# Designing a minibinder against a bacterial radical SAM protein

Target, a bacterial radical SAM protein (possibly one domain of it): MRYIQSGMAVLFKPLKVKALPVHLILEPTTFCHLNCRMCKRAKYVTVPKHMAMDEFRTIFDQVKPLRLTLSGLGESLVNPALVDMIHYASRQGTVVSTTSSMALADIPMESLVKSGLKRLKVSLDAATPETYQEIRGLDLFGRVVDNIKAIVSMKQKTSTTGLHICLQVVIQSKNISQLSQIVELAADIGVNDVSFRLVGLAGIEEKRDELVAGLTPVVVVCQMKRARDTAGRLGMKTNLANLLTGTPWDVSCDKKYQNIRHCSFPWFSMYITVDGEVKPCCMFSYIDAGLGNLLQEDIHTVWNNSKYQQFRQILRQGKYPDARCQECVPERIFSLAGVFRRIGNRRRRIC

Starting minibinder: MKKVKVRLSLKEVEALKDKNKFFKFMKDVVEGLEEENYLDAFLALSDAWKEGKDQSPEEYAEFLEDAFDSLDIEFDLGESGTKMSITVKDDEE

Modelled complex:
Amino acid sequence: MRYIQSGMAVLFKPLKVKALPVHLILEPTTFCHLNCRMCKRAKYVTVPKHMAMDEFRTIFDQVKPLRLTLSGLGESLVNPALVDMIHYASRQGTVVSTTSSMALADIPMESLVKSGLKRLKVSLDAATPETYQEIRGLDLFGRVVDNIKAIVSMKQKTSTTGLHICLQVVIQSKNISQLSQIVELAADIGVNDVSFRLVGLAGIEEKRDELVAGLTPVVVVCQMKRARDTAGRLGMKTNLANLLTGTPWDVSCDKKYQNIRHCSFPWFSMYITVDGEVKPCCMFSYIDAGLGNLLQEDIHTVWNNSKYQQFRQILRQGKYPDARCQECVPERIFSLAGVFRRIGNRRRRIC
Amino acid sequence: MKKVKVRLSLKEVEALKDKNKFFKFMKDVVEGLEEENYLDAFLALSDAWKEGKDQSPEEYAEFLEDAFDSLDIEFDLGESGTKMSITVKDDEE
């Protein structure tokens, strides 16, 4: 089983990995019509491009991943081939996810719902039109909410039970006071869950004051707890309990709780840019560290080449392969301070 | 949908610091889940091992509990003499 071989690779972290990557993250386009404050597209994309369907098949057929994430710097739904890519992968048993703002005027709702898509991650970082415009750059909150309601309705109309619709919220200064309200909105719309993460500054460090001013650990923990309580009251599933586990969240970019040794990406996952370039993860999409190109080279040549082995070796040594890895904000936080607090509490209860 | 329950003693947690024993344990736990969750489970459990393997058994059990909680796996840290068990029930709700 390829999953079991990937589990072995993740645990043992060999320099050469026997199993091909089970997870492919593929950037279908770099076109987008939004000007999001936290988005790196404006800084790093000069000439937008779509990946053509034949380029997609060339890459996909080599890897045949078990999971496919169609996401990148652009708005995925702007690629006219996106639904066809989802359908092609889904028919081969691949679990397909995609990310979208849902801010487009003409979304092919029925085709998207019937494509075999398993997870739609909707970027909605605001509970009000004013905050949405401040974050996303356009006055499109009403359209986004209406589009999410429309796809939820289409899912019900077509009796599509396999599609999971999730709101993705990037926590930042402008929305920190609205986390509970976003949960309430999610419940009103009828999405399946809400996923939160802190804004990442890698590649946009000059925007620190704009994005994280006033986000102290106390403020962030307080607002996350309020949102978690709201979610519990409304029966809305979130990742907030996981984010609140352990030590206080630190958004000042003091990196003591971001631990590179948890990075397993080059053992199970591969990121592909719109040009077919292989990167170890999405944080490298605009950094020089290209590992190969699957429009020009065979996956068996690339997956265990000298560049991949060097990247894996640096991670095995507990070192950062790139300085920007220090800015990585993991979805899962482990810390010894949190463990010590729980051990102290456990000792008191045992007695 | 499947529900997985894991029960360990601290003696067994200590034994699971060994990478090969942990891989066998991890594989058995993960195979009790729906296949769509296998990757996330391998990632969470591997992280728990990485953080906990050099700590006390009590600290390691905390890392395992965090990973199990994130995967909706029921975890019970039993008394001395408790035998390891991995139980899978199919819940049709």

All structures and effects on binding were computed rather than measured, so they are at best reasonable guesses.

## Binder helices 2 and 4

Round 1 tried A44E/F63W on the starting binder, and computed binding went down. Glu44 formed a salt bridge with target Arg332, but Trp63 lost the packing that Phe63 had made against target Phe334, Leu336 and Val339. The binder shifted, and its Glu51 lost a salt bridge to target Arg261. The larger ring may have fitted poorly, though neither change was tested alone.

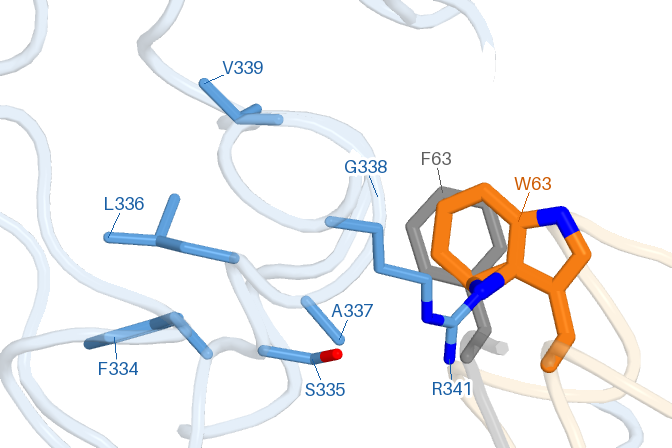
F63W, with the old side chain in gray, the new one in orange, and target residues including Phe334, Leu336 and Val339 in blue. These views use one predicted model apiece and draw its polar contacts as dashes; some don't hold up in repeat predictions, and the text doesn't count them.

Round 2, F22M/Q55K/D76E, was predicted to be beneficial and became the incumbent. Binder position 22 lost its contact with target Leu11, loop position 55 lost its contact with target Leu336, and strand position 76 stayed off the interface. Binder Phe23 gained packing on target Gly7, but the contacts did not clearly explain the improvement.

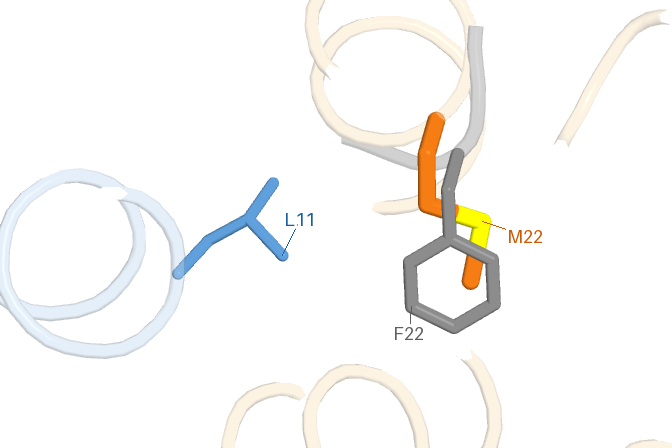
F22M beside target Leu11.

## Binder helix 3 and the surface around target Tyr3 and Arg67

With Y38K/E65M in round 3, the modelled interaction got much weaker. Binder Tyr38 had lain against target Tyr3 and Ile4, whereas lysine reached only Tyr3, and the binder moved. Position 65 on helix 4 made no lasting contact in either form, so losing the broad aromatic face seemed the likelier cause.

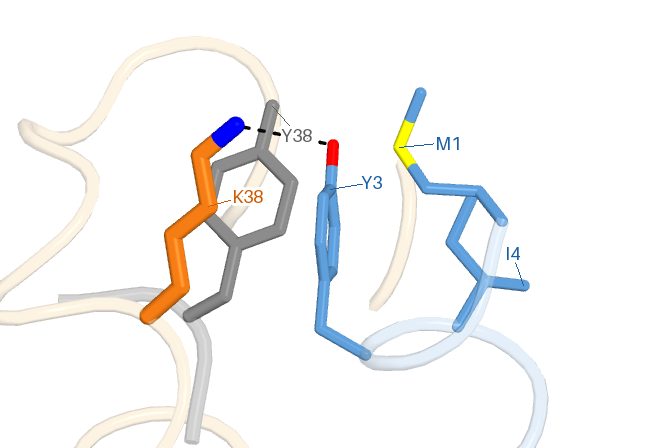
Y38K with target Met1, Tyr3 and Ile4.

Round 4 introduced L39R/E51M/E62M and was far inferior by the score. Binder Leu39 had nestled among target Tyr3, Val22, Arg67 and Phe268, Glu51 had hydrogen-bonded to target His262, and Glu62 had touched target Ile343. The variant could not be placed reliably. A positive charge in a largely hydrophobic site next to another arginine was one plausible problem, and removing the hydrogen-bonding carboxylate was another.

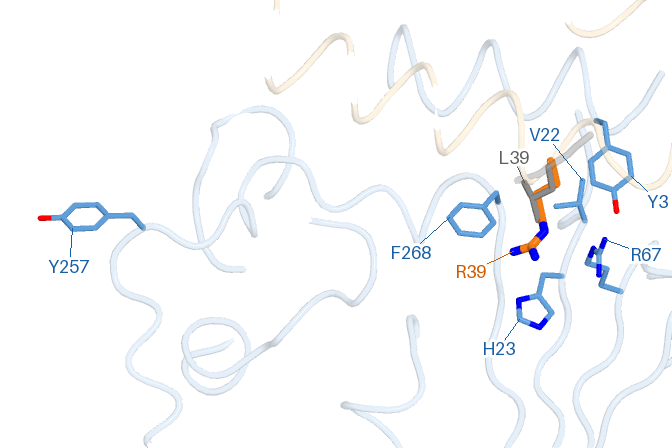
L39R among target Tyr3, Val22, Arg67 and Phe268.

In round 5, L39V/W49F/E65Q was computed to be strongly unfavorable. Val39 still met target Val22 and Phe268 but no longer reached Tyr3 or Arg67. Phe49 kept the contact with target Leu11, and position 65 still had no partner. Valine was probably too short for its site, although the smaller ring at 49 may also have mattered.

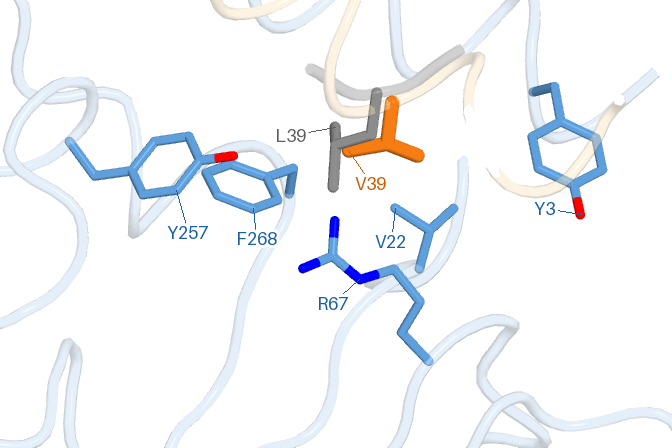
L39V with target Tyr3, Val22, Arg67 and Phe268.

Round 6 made E35I/E59L, and computed binding fell sharply. Binder Glu35 and Glu59 had only grazed target Tyr3 and Leu336, respectively, and the variant's placement was uncertain. Such marginal contacts did not account for the loss.

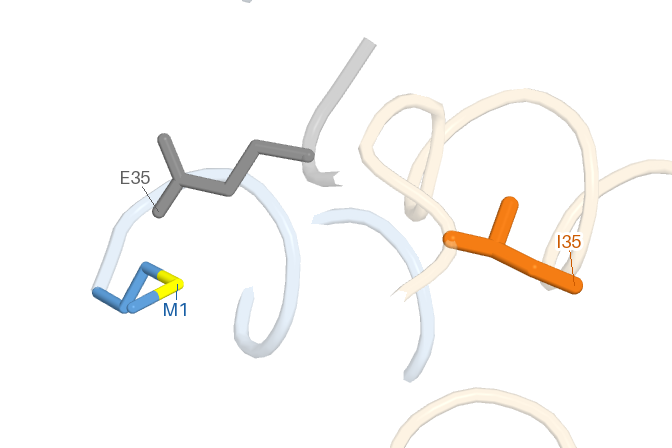
E35I near target Met1, with the variant overlaid on the earlier design's pose.

D40M/E62V, in round 7, was predicted to be neutral and was not kept. Met40 gave up the aspartate's salt bridge with target Arg67, while Val62 on helix 4 kept contact with target Ile343 and added Val339. The effects may have cancelled, or both may have been small.

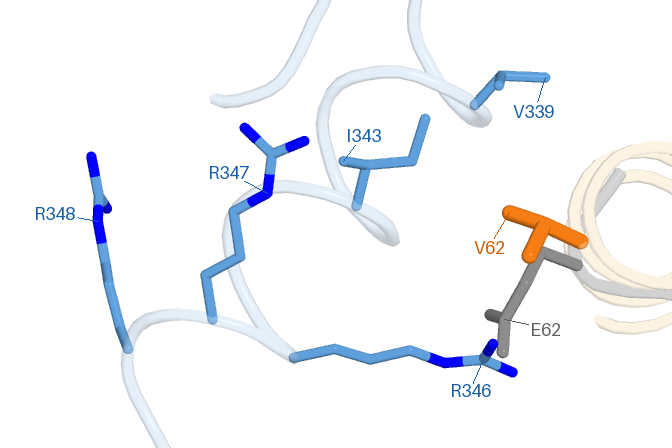
E62V with target Val339, Ile343 and Arg346.

## The patch around target Leu11, and binder helix 4

Round 8 brought K50Y/E59M, and the modelled interaction got stronger, making this the incumbent. Lys50 on binder helix 3 had lacked a stable partner, but tyrosine hydrogen-bonded to the backbone of target Leu11 and lay against Leu11, Lys13 and His262. Met59 made no lasting contact. As the binder shifted, its Phe42 regained target Tyr3, while its Asp47 stopped packing against target His262 and Phe334, and its Phe63 left target Leu336. Tyrosine, with a ring for packing and a hydroxyl for bonding, was a plausible source of the gain, but it was not tested alone.

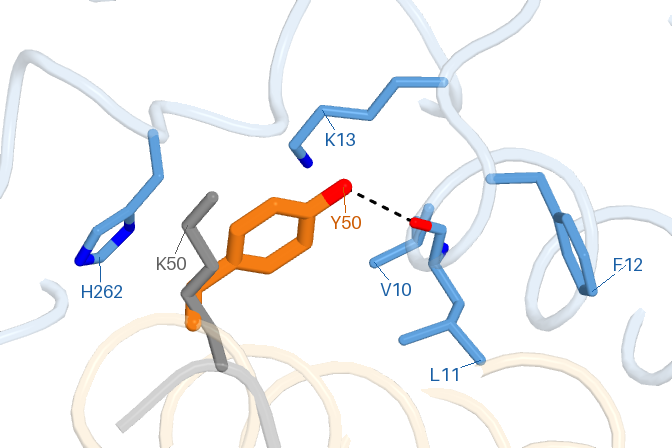
K50Y with target Leu11, Lys13 and His262.

Round 9, L10F/K27L/E65M, left computed binding about level, and the incumbent stayed. Leu27 on binder helix 2 touched target Ile4 as lysine had, suggesting that either aliphatic chain could serve. Binder positions 10 and 65 remained off the interface. The apparent tolerance of E65M here also pointed toward Y38K as the trouble in round 3.

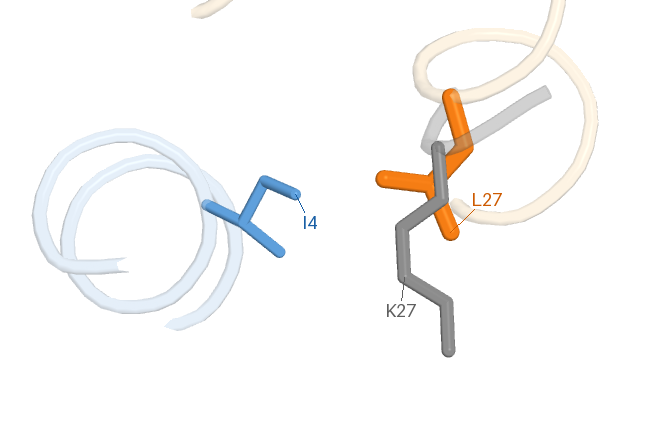
K27L beside target Ile4.

In round 10, F63K/E92D was computed to make little difference and was not carried forward. The binder moved, but neither position engaged the target before or after. Its Phe63 had already lost its original packing, which probably made the ring dispensable.

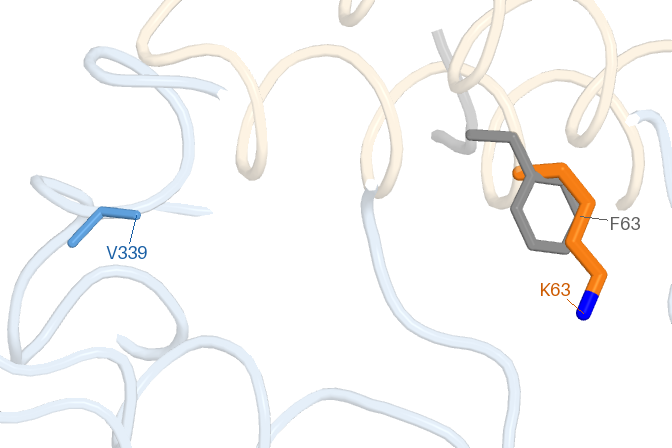
F63K near target Val339.

Round 11 tested K19V/N20F/F42W, which was predicted to be highly deleterious. Binder Lys19 had rested on target Leu11 and Phe12, Asn20 had brushed that same Phe12, and Phe42 had fitted against target Tyr3, Ile4 and Gly7. No dependable arrangement emerged for the variant. A glycine lets a ring approach a helix closely, and tryptophan may have been too large for that space, but the changes could not be separated.

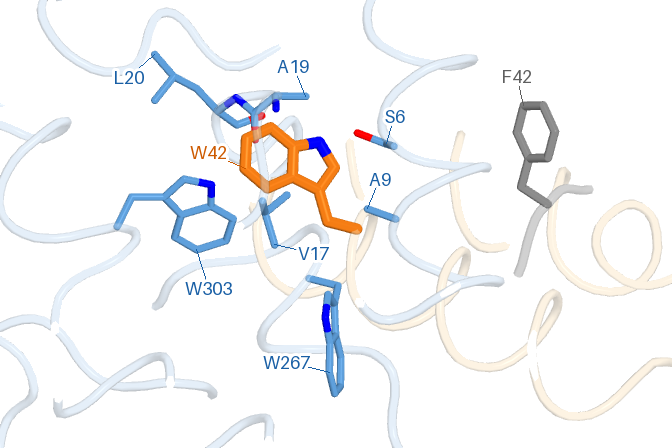
F42W overlaid on the earlier design's pose, with target residues including Ser6, Ala9 and Trp267.

After M22K/E62V/D66L in round 12, the modelled interaction was far weaker. In the incumbent, binder Met22 had come to lie on target Leu11, while Glu62 and Asp66 on binder helix 4 had no regular partners. The new complex was too uncertain to read, although a lysine charge beside a leucine could have been costly.

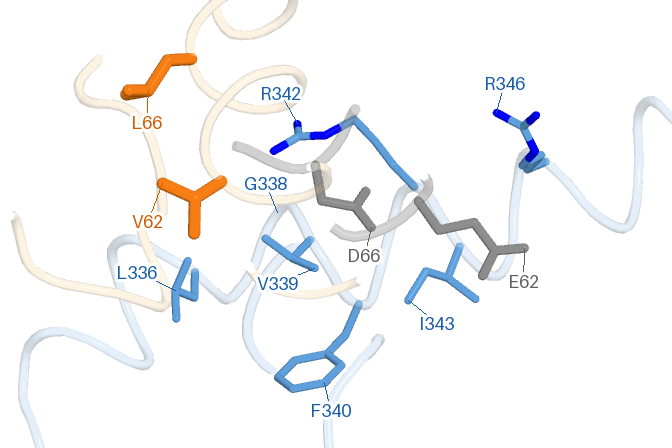
D66L and E62V superposed on the earlier design's pose, near target Val339, Arg342 and Ile343.

## Binder helices 2 and 3, from target Arg67 to His262

Round 13 combined E36M/Y50R/D66F, and computed binding dropped steeply. Binder Glu36 had bonded to target Arg67 through its backbone, which methionine could in principle also do. Y50R removed the ring and hydroxyl that had engaged target Leu11, and D66F put a hydrophobic group where there had been no contact. Either might have hurt, but there was no trustworthy pose to check.

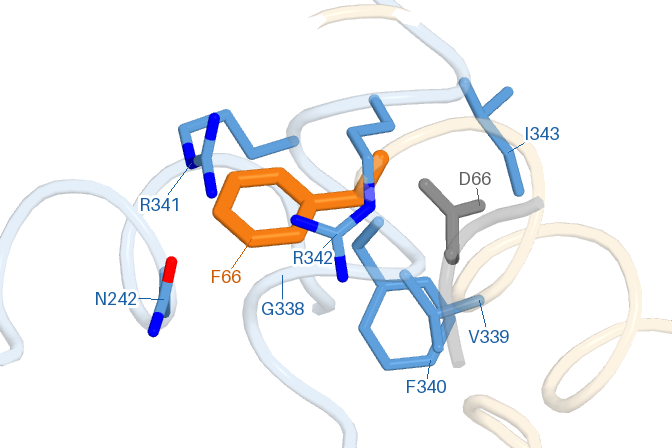
D66F laid over the earlier design's pose, with target Val339, Phe340 and Arg342.

F23I/L39D, in round 14, was markedly inferior by the score. Ile23 kept target Met8, Leu11 and Phe12 but lost Gly7. Asp39 formed a salt bridge with target Arg67 while losing Tyr3, Val22 and Phe268, and the binder shifted. The new charge pair apparently could not repay the lost hydrophobic packing.

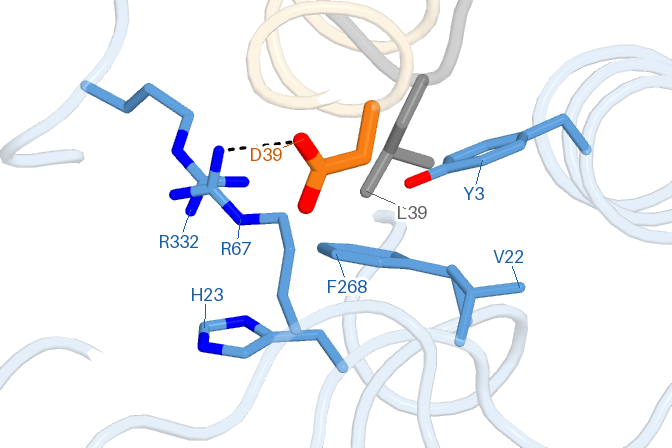
L39D among target Tyr3, Val22, Arg67 and Phe268.

Round 15, M26N/A67D, was computed to be very unfavorable. Binder Met26 had helped cover target Leu11, and binder Ala67 had made no persistent contact. The variant's position was unresolved. Short, polar asparagine would be a poor cover for leucine, and aspartate might have disturbed the binder's own fold.

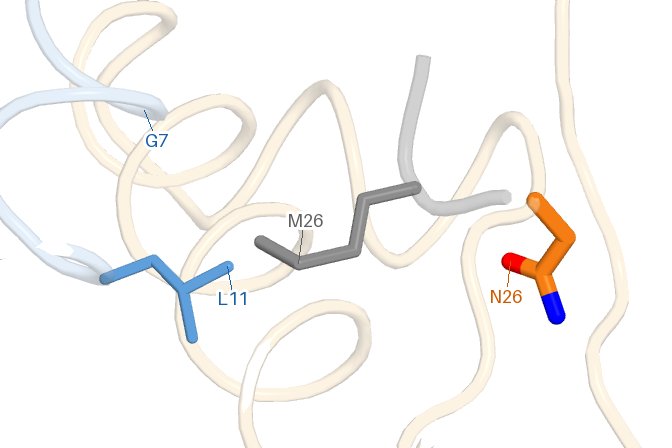
M26N overlaid on the earlier design's pose, beside target Gly7 and Leu11.

Round 16 applied D47G/E51I/D66I, and the modelled interaction weakened greatly. The changes removed the side chains behind binder Asp47's salt bridge to target Arg332 and binder Glu51's hydrogen bond to target His262, while binder Asp66 had been unpaired. Glycine may also have loosened helix 3, but the variant could not be positioned with confidence.

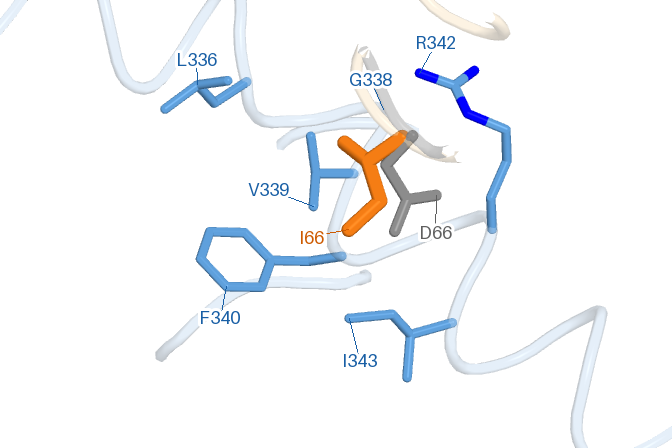
D66I superposed on the earlier design's pose, near target Val339, Arg342 and Ile343.

## The whole interface

The best design was the incumbent from round 8, which carried F22M/K50Y/Q55K/E59M/D76E. It was far superior to the start by the score, and its interface was predicted with confidence.

Final minibinder: MKKVKVRLSLKEVEALKDKNKMFKFMKDVVEGLEEENYLDAFLALSDAWYEGKDKSPEMYAEFLEDAFDSLDIEFELGESGTKMSITVKDDEE

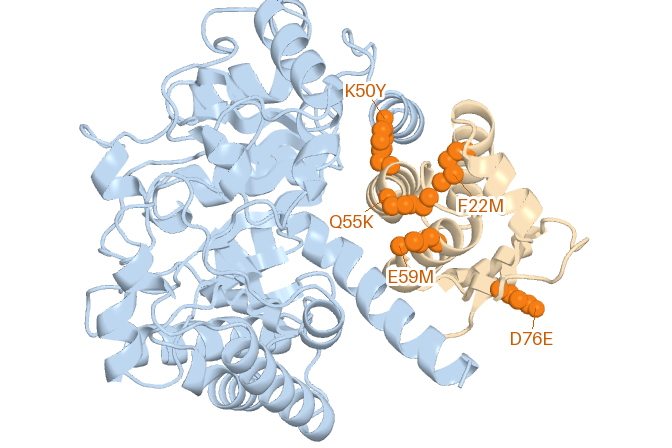
The final complex, with the target in pale blue, the binder in pale orange and side chains that differ from the start as orange spheres.

The predictions favored a largely hydrophobic face on binder helices 2 and 3, set against the target's N-terminal helix. Binder Met22, Phe23, Met26 and Trp49 surrounded target Leu11, while the aromatic rings of binder Tyr38 and Phe42 met target Tyr3. Binder Leu39 and Leu43 covered target Phe268, and tyrosine at binder position 50 supplied both packing and a hydrogen bond. Acidic side chains at binder positions 40, 47 and 51 paired with target Arg67, Arg332 and His262, respectively, although Asp40 appeared replaceable.

The predictions disfavored every design that made binder Leu39 shorter or charged, put charged or strongly polar side chains at 22, 26 or 38, enlarged Phe42, or replaced Tyr50, Asp47 or Glu51. Hydrophobic residues at binder positions 35 and 66 also appeared only in much poorer designs, and helix 4 ended with no steady hold on the target. Because changes always came in groups, each of these preferences remained an inference.